Engineer: The target is a DUF4258 domain-containing protein from the Terrabacteria group, possibly just one domain of it.

Target sequence: MVKPIYFSTHARERMLLRGAIENEVIIAIRSGNWQPAKQGKFSARAQFDFSNQSPINQQFYAYKAVKSIFTDAPEKIVVVTVNVYYFN

Starting binder, a 75-residue minibinder: VKEIIKQIKYILKNYSFKEAKKRLKELFKSYGVSRMSRKEKLEILQVLLDNTNFLDDDDMEDEIMEVFLKHWNAQ

Predicted starting complex, target first:
Amino acid sequence: MVKPIYFSTHARERMLLRGAIENEVIIAIRSGNWQPAKQGKFSARAQFDFSNQSPINQQFYAYKAVKSIFTDAPEKIVVVTVNVYYFN
Amino acid sequence: VKEIIKQIKYILKNYSFKEAKKRLKELFKSYGVSRMSRKEKLEILQVLLDNTNFLDDDDMEDEIMEVFLKHWNAQ
Repeated sequence: MVKPIYFSTHARERMLLRGAIENEVIIAIRSGNWQPAKQGKFSARAQFDFSNQSPINQQFYAYKAVKSIFTDAPEKIVVVTVNVYYFN
Repeated sequence: VKEIIKQIKYILKNYSFKEAKKRLKELFKSYGVSRMSRKEKLEILQVLLDNTNFLDDDDMEDEIMEVFLKHWNAQ
């Protein structure tokens, strides 16, 4: 059974503002390439084809990178925040 | 590209947020990041993403990354 992933209120607000989808964050975390972060947390990132307008500035970009900071508890993962970066 | 990566890591490890941002801005300008190849820009992006995990908050990370992305997206 796979450890469930939950999203904090802050993470959900960041996702809406910056254009991340839950599945993108889940893909990054499930990839298993975790880096250490502050206070015993972890980060995971992935790059995606995008070819669309960024919700931040309405300019077209070919790609985006989605990165999250999350806690890894014995029975669950909680996403604390999400960052999204757009580029060509 | 190895040298700019060493300097990015050093700056992010050894300076406060305000000073790191200022130094990175100058570094990206002096190395001409906007004129680098896509492969080189991707290497720098990955270094930045992996080395901003210890900033105080996600707004600070956004600010550092925007300094770099201005150079990338300026083509």

Where does it sit?

Analyst: Its third and fourth helices lie against target strands bearing Lys38, Arg45, Lys67, Tyr85 and Phe87, and reach the helical Arg14 and Arg18. Every structure and binding outcome here is computed, not measured.

Engineer: Binder Asp50 packs on target Gln35 and forms a salt bridge with Arg45. What does D50K do?

Analyst: Predicted binding is essentially unchanged. Lysine packs on both, despite the like charge of Arg45. Binder Asp58 and Asp59 gain salt bridges to target Arg18, which may compensate. Asp50 stays.

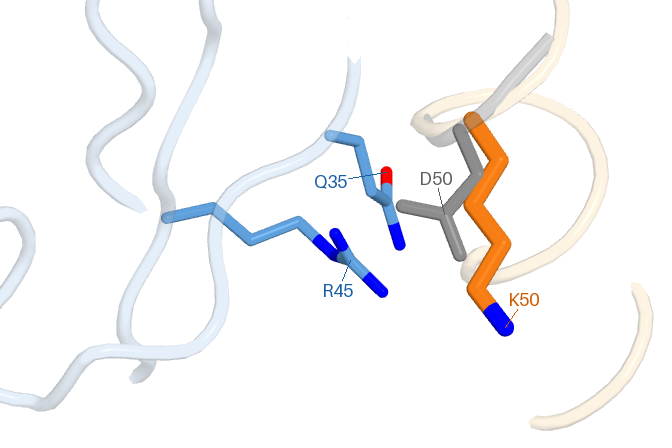
D50K near target Gln35 and Arg45, with the old side chain gray, the new one orange and target residues blue. Throughout, dashed lines are the polar contacts of just the one model drawn; the discussion ignores those that don't recur across predictions.

Engineer: And D58A? Binder Asp58 pairs with target Arg14 and hydrogen-bonds to His10 and Thr81.

Analyst: It is predicted to impair binding and is dropped. Alanine only grazes Arg14, Thr81 and Asn83, and a methyl group probably cannot satisfy this polar patch.

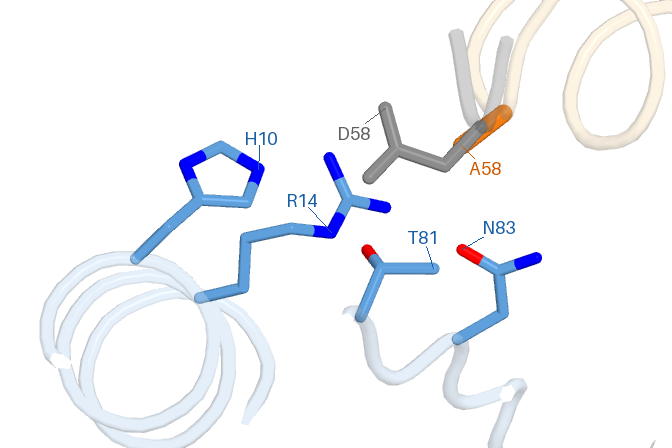
D58A with target His10, Arg14, Thr81 and Asn83.

Engineer: Binder Leu49 packs on target Arg45 and Tyr85, and its backbone bonds to Lys67. How does L49M fare?

Analyst: Predicted affinity is higher, making this the running best. Methionine keeps those contacts and adds packing on Ala65 and Lys67. Its longer, flexible chain likely fills the space better.

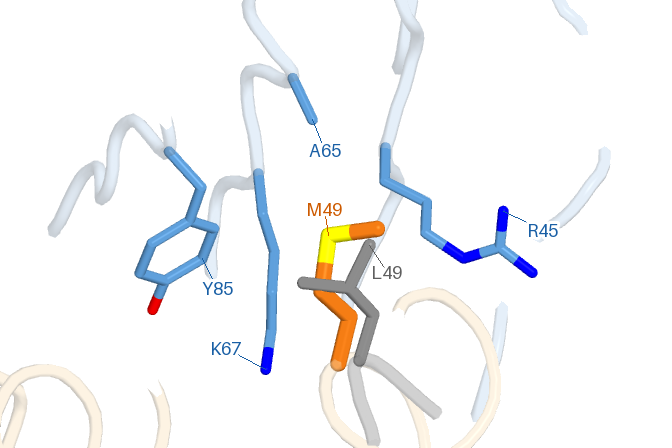
L49M among target Arg45, Ala65, Lys67 and Tyr85.

Engineer: What about Q46F, D58S and W72Y together? Binder Gln46 packs on target Arg45, Asp58 now engages Arg14, Arg18 and Thr81, and Trp72 rests on Phe87 and Asn88.

Analyst: That is a predicted gain, and all three carry forward. Phe46 packs on Arg45 and Gln47, while Tyr72 keeps Phe87 and bonds to the Asn88 backbone. Ser58 hydrogen-bonds to Arg14 and Thr81, so polarity may suffice there without charge. No single mutation can claim the credit.

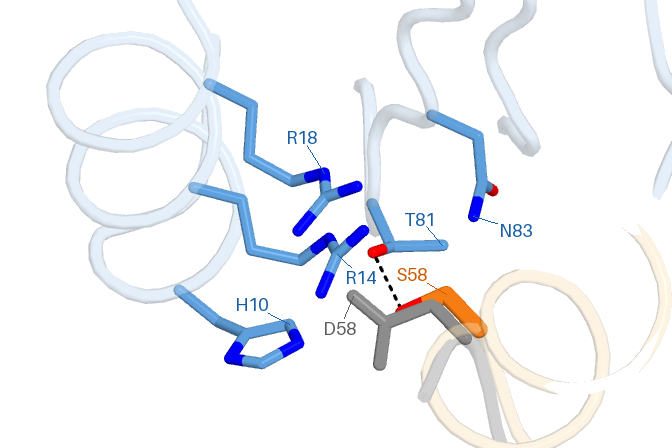
D58S with target Arg14, Arg18, Thr81 and Asn83.

Engineer: Binder Arg38 packs on target Asn88 and bonds to its backbone. What happens with R38Q?

Analyst: Computed binding stays about level, so Arg38 remains. Glutamine makes the same hydrogen bond, suggesting that the positive charge contributes little.

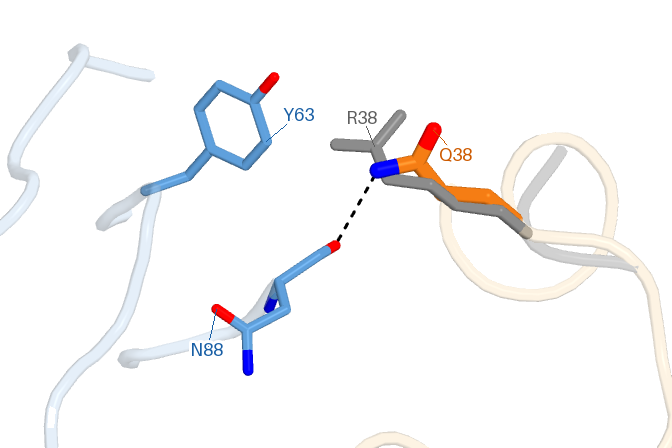
R38Q beside target Tyr63 and Asn88.

Engineer: Take R38P with M49F. Binder Arg38 touches target Asn88, and Met49 lies among Arg45, Ala65, Lys67 and Tyr85.

Analyst: The result is a large predicted loss, and neither is kept. Pro38 has no steady contact, and Phe49 loses the packing on Lys67. Proline may disturb the helix, or the rigid ring may fit poorly.

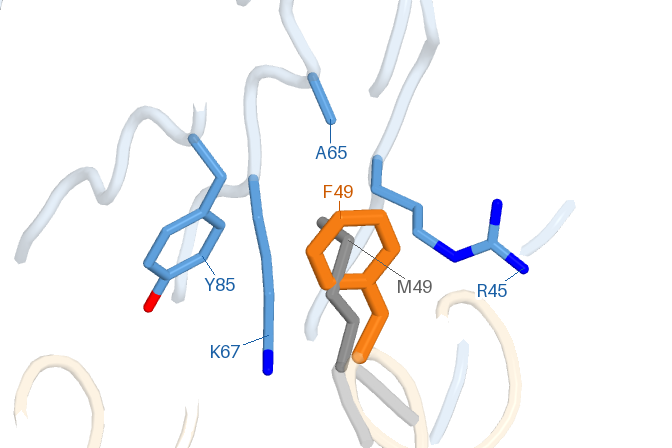
M49F among target Arg45, Ala65, Lys67 and Tyr85.

Engineer: How about V1M and N51A? Neither binder residue has steady contact with the target.

Analyst: Predicted binding is improved, and this mutant becomes the running best. The new residues make no steady contact either, so the interface doesn't explain it. Alanine might stabilize the third helix, but that is conjecture.

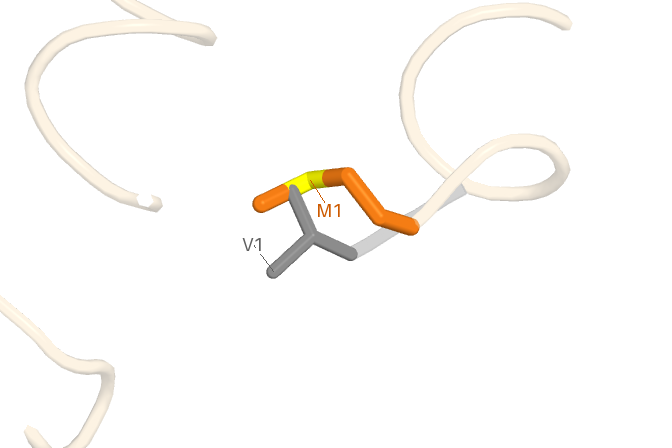
V1M, with no target residue close enough to draw.

Engineer: Binder Glu61 forms a salt bridge with target Lys67, packs on Asn83 and hydrogen-bonds to Tyr85. What does E61A do?

Analyst: Predicted affinity hardly moves, and Glu61 stays. Alanine only brushes Asn83 and Tyr85, but binder Asp62 picks up a bond to Tyr85, perhaps covering the loss. The salt bridge looks dispensable.

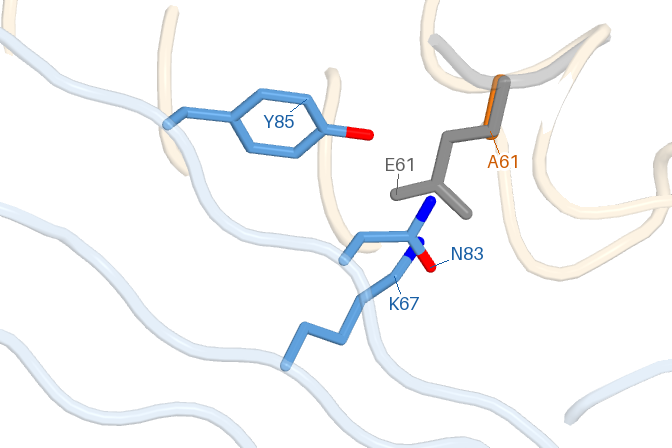
E61A with target Lys67, Asn83 and Tyr85.

Engineer: And N53E with F54Y? Binder Asn53 bonds to target Ser43, Lys67 and the backbones of Pro36 and Lys38. Phe54 packs along Pro36, Ala37 and Lys38.

Analyst: Computed binding goes down, so both are discarded. The new residues scarcely reach that strand. Glutamate is longer and lacks asparagine's amide donor, which could undo the network, though the tyrosine may share responsibility.

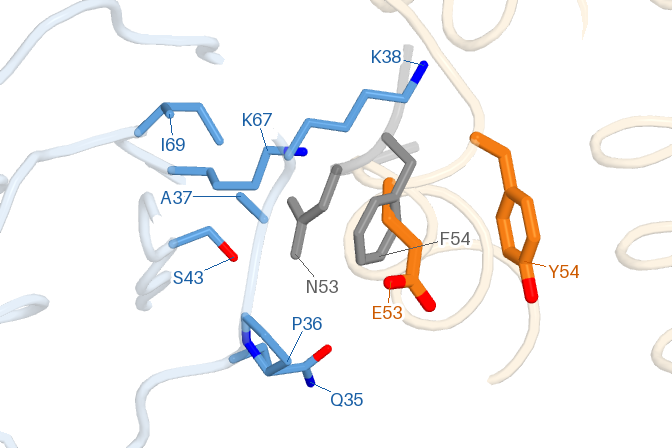
N53E and F54Y near target Pro36, Ala37, Lys38, Ser43 and Lys67.

Engineer: Consider D50S, T52I and L69F. Binder Asp50 pairs with target Arg45, Thr52 hydrogen-bonds to Lys67, and Leu69 packs on Tyr85.

Analyst: Predicted affinity is far lower, and the running best stands. Ser50 still bonds to Arg45 and Phe69 still packs on Tyr85, but Ile52 hardly meets Lys67. Losing threonine's hydroxyl is one plausible cause.

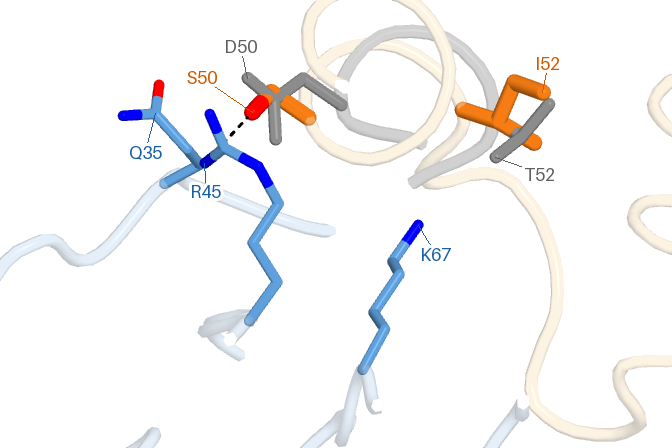
D50S and T52I with target Gln35, Arg45 and Lys67.

Engineer: What about D50Y, E61K and Y72F? Binder Asp50 and Glu61 pair with target Arg45 and Lys67 respectively, and Tyr72 contacts Phe87 and Asn88.

Analyst: They are predicted to impair binding severely and are set aside. Tyr50 packs on Gln35 and Pro36 without the salt bridge, Phe72 loses the Asn88 bond, and Lys61 puts positive charge beside Lys67. Since alanine is tolerated at 61, any harm there is more likely repulsion than the missing pairing.

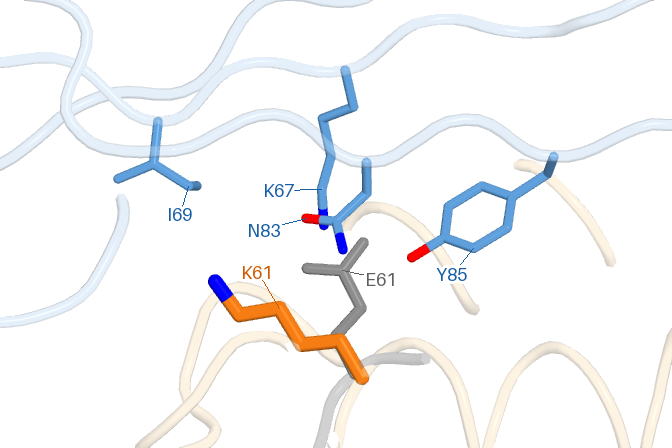
E61K with target Lys67, Asn83 and Tyr85.

Engineer: Now N53D, M65Y and Y72W. Binder Asn53 bonds along the target's Pro36 to Lys38 stretch, Met65 packs on Tyr85, and Tyr72 meets Phe87 and Asn88.

Analyst: Predicted binding is sharply reduced, so none carries forward. Tyr65 adds a bond to the Tyr86 backbone and Trp72 keeps only Phe87, while Asp53 loses the hydrogen-bond network. Both acids at 53 lose it, which points to the amide, although neither is tested alone.

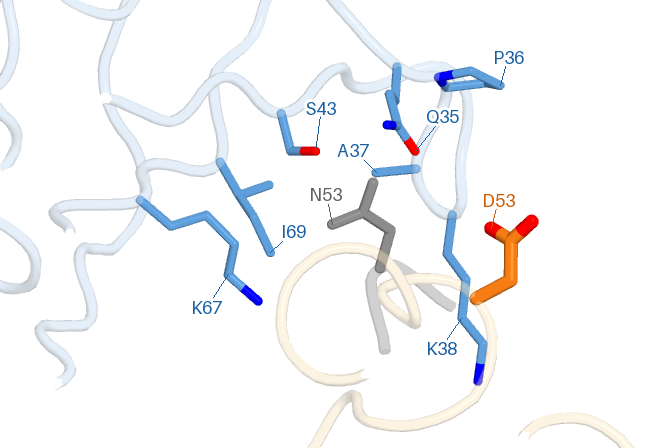
N53D near target Pro36, Ala37, Lys38, Ser43 and Lys67.

Engineer: How do L42F, M65L and N73R fare? Binder Leu42 packs on target Phe87, Met65 on Tyr85, and Asn73 bonds to the Tyr86 backbone.

Analyst: Computed binding drops steeply, and the mutant is rejected. Those contacts all survive, with Phe42 adding Tyr63 and Arg73 adding Tyr61, so the contacts don't account for the drop.

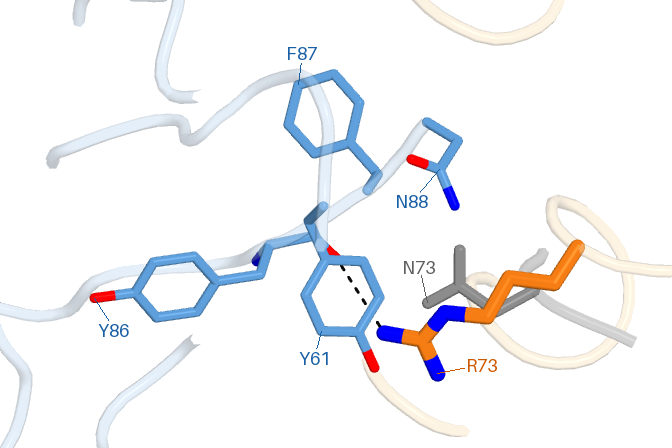
N73R with target Tyr61, Tyr86, Phe87 and Asn88.

Engineer: And D50I alone, replacing the binder aspartate that meets target Gln35 and Arg45?

Analyst: It brings a large predicted loss and is not kept. The binder has no reliable modeled placement, so its contacts are unknown. Lysine is tolerated here in an earlier design, so charge alone is an unlikely explanation. A branched, nonpolar side chain may suit this polar spot poorly.

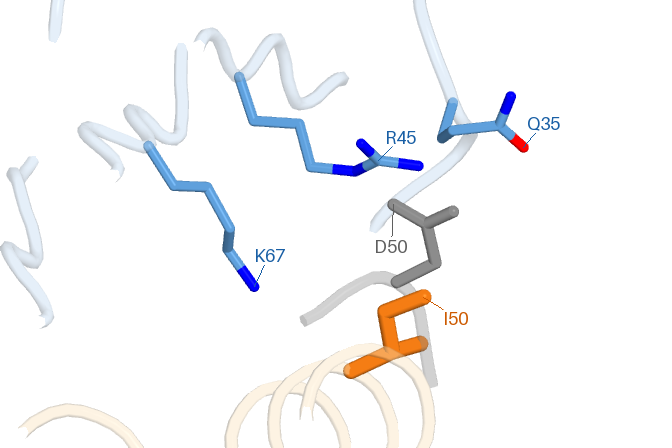
D50I laid onto the earlier design's pose, with target Gln35, Arg45 and Lys67.

Engineer: Take L42I, D50Q and D62N. Binder Leu42 packs on target Phe87, Asp50 pairs with Arg45, and Asp62 bridges Arg14 and Arg18 while bonding to Asn83.

Analyst: Predicted affinity falls a long way, leaving the running best in place. Ile42 keeps Phe87, Gln50 keeps only Gln35, and Asn62 makes just glancing contacts. Removing two acids that face arginines probably hurts, though their shares are unknown.

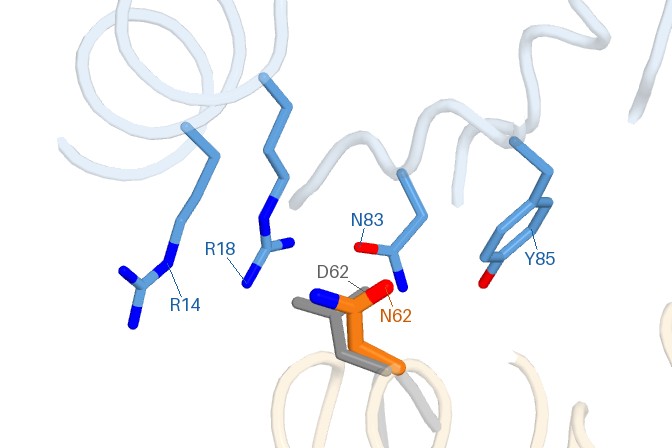
D62N with target Arg14, Arg18, Asn83 and Tyr85.

Engineer: What about R38Y with S58L? Binder Arg38 bonds to target Asn88, and Ser58 to Thr81 and, through its backbone, Asn83.

Analyst: Predicted binding is greatly reduced, and both are dropped. Tyr38 turns to Gln47 and Tyr63. Leu58 packs on Arg14 and Thr81 but loses the hydrogen bonds. That echoes alanine at 58, though Tyr38 may contribute.

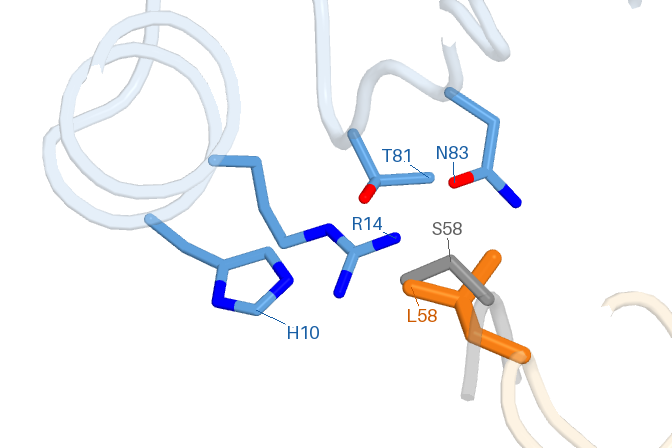
S58L with target His10, Arg14, Thr81 and Asn83.

Engineer: Which design comes out best overall?

Analyst: The one carrying V1M, Q46F, L49M, N51A, D58S and W72Y. Its predicted binding is far better than the starting design's, and its modeled interface is confident.

Final sequence: MKEIIKQIKYILKNYSFKEAKKRLKELFKSYGVSRMSRKEKLEILFVLMDATNFLDDSDMEDEIMEVFLKHYNAQ

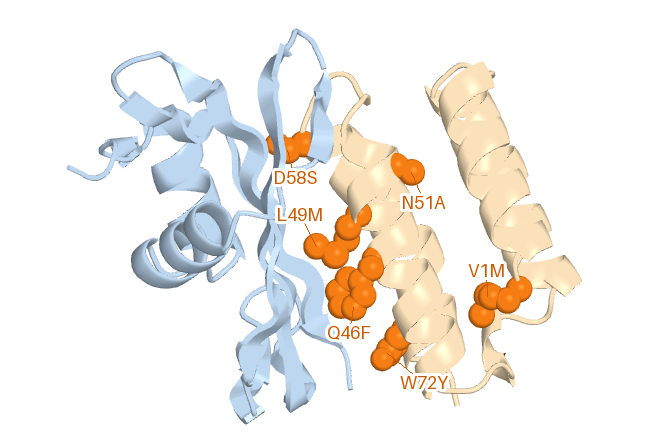
The final complex, with the target pale blue, the binder pale orange and the side chains that differ from the start as orange spheres.

Engineer: So what does this target want from a binder?

Analyst: The predictions favor a nonpolar core with precise polar edges. Flexible methionine suits binder position 49, among target Arg45, Ala65, Lys67 and Tyr85. Binder Leu42, Leu45, Met65, Leu69 and Tyr72 cover target Tyr85 and Phe87, and Phe46 lies on Arg45.

At the edges, they favor binder Asn53 and Phe54 along the target's Pro36 to Lys38 stretch, Thr52's hydroxyl at Lys67, a small hydrogen-bonding residue at 58, and an acid at 62 facing Arg14 and Arg18. Binder positions 38, 50 and 61 tolerate glutamine, lysine and alanine respectively.

The clearest things to avoid are isoleucine at 50 and alanine at 58. Acids at 53, lysine at 61, proline at 38, phenylalanine at 49, leucine at 58 and a neutral residue at 62 also look unfavorable, but that evidence comes only from combined mutations.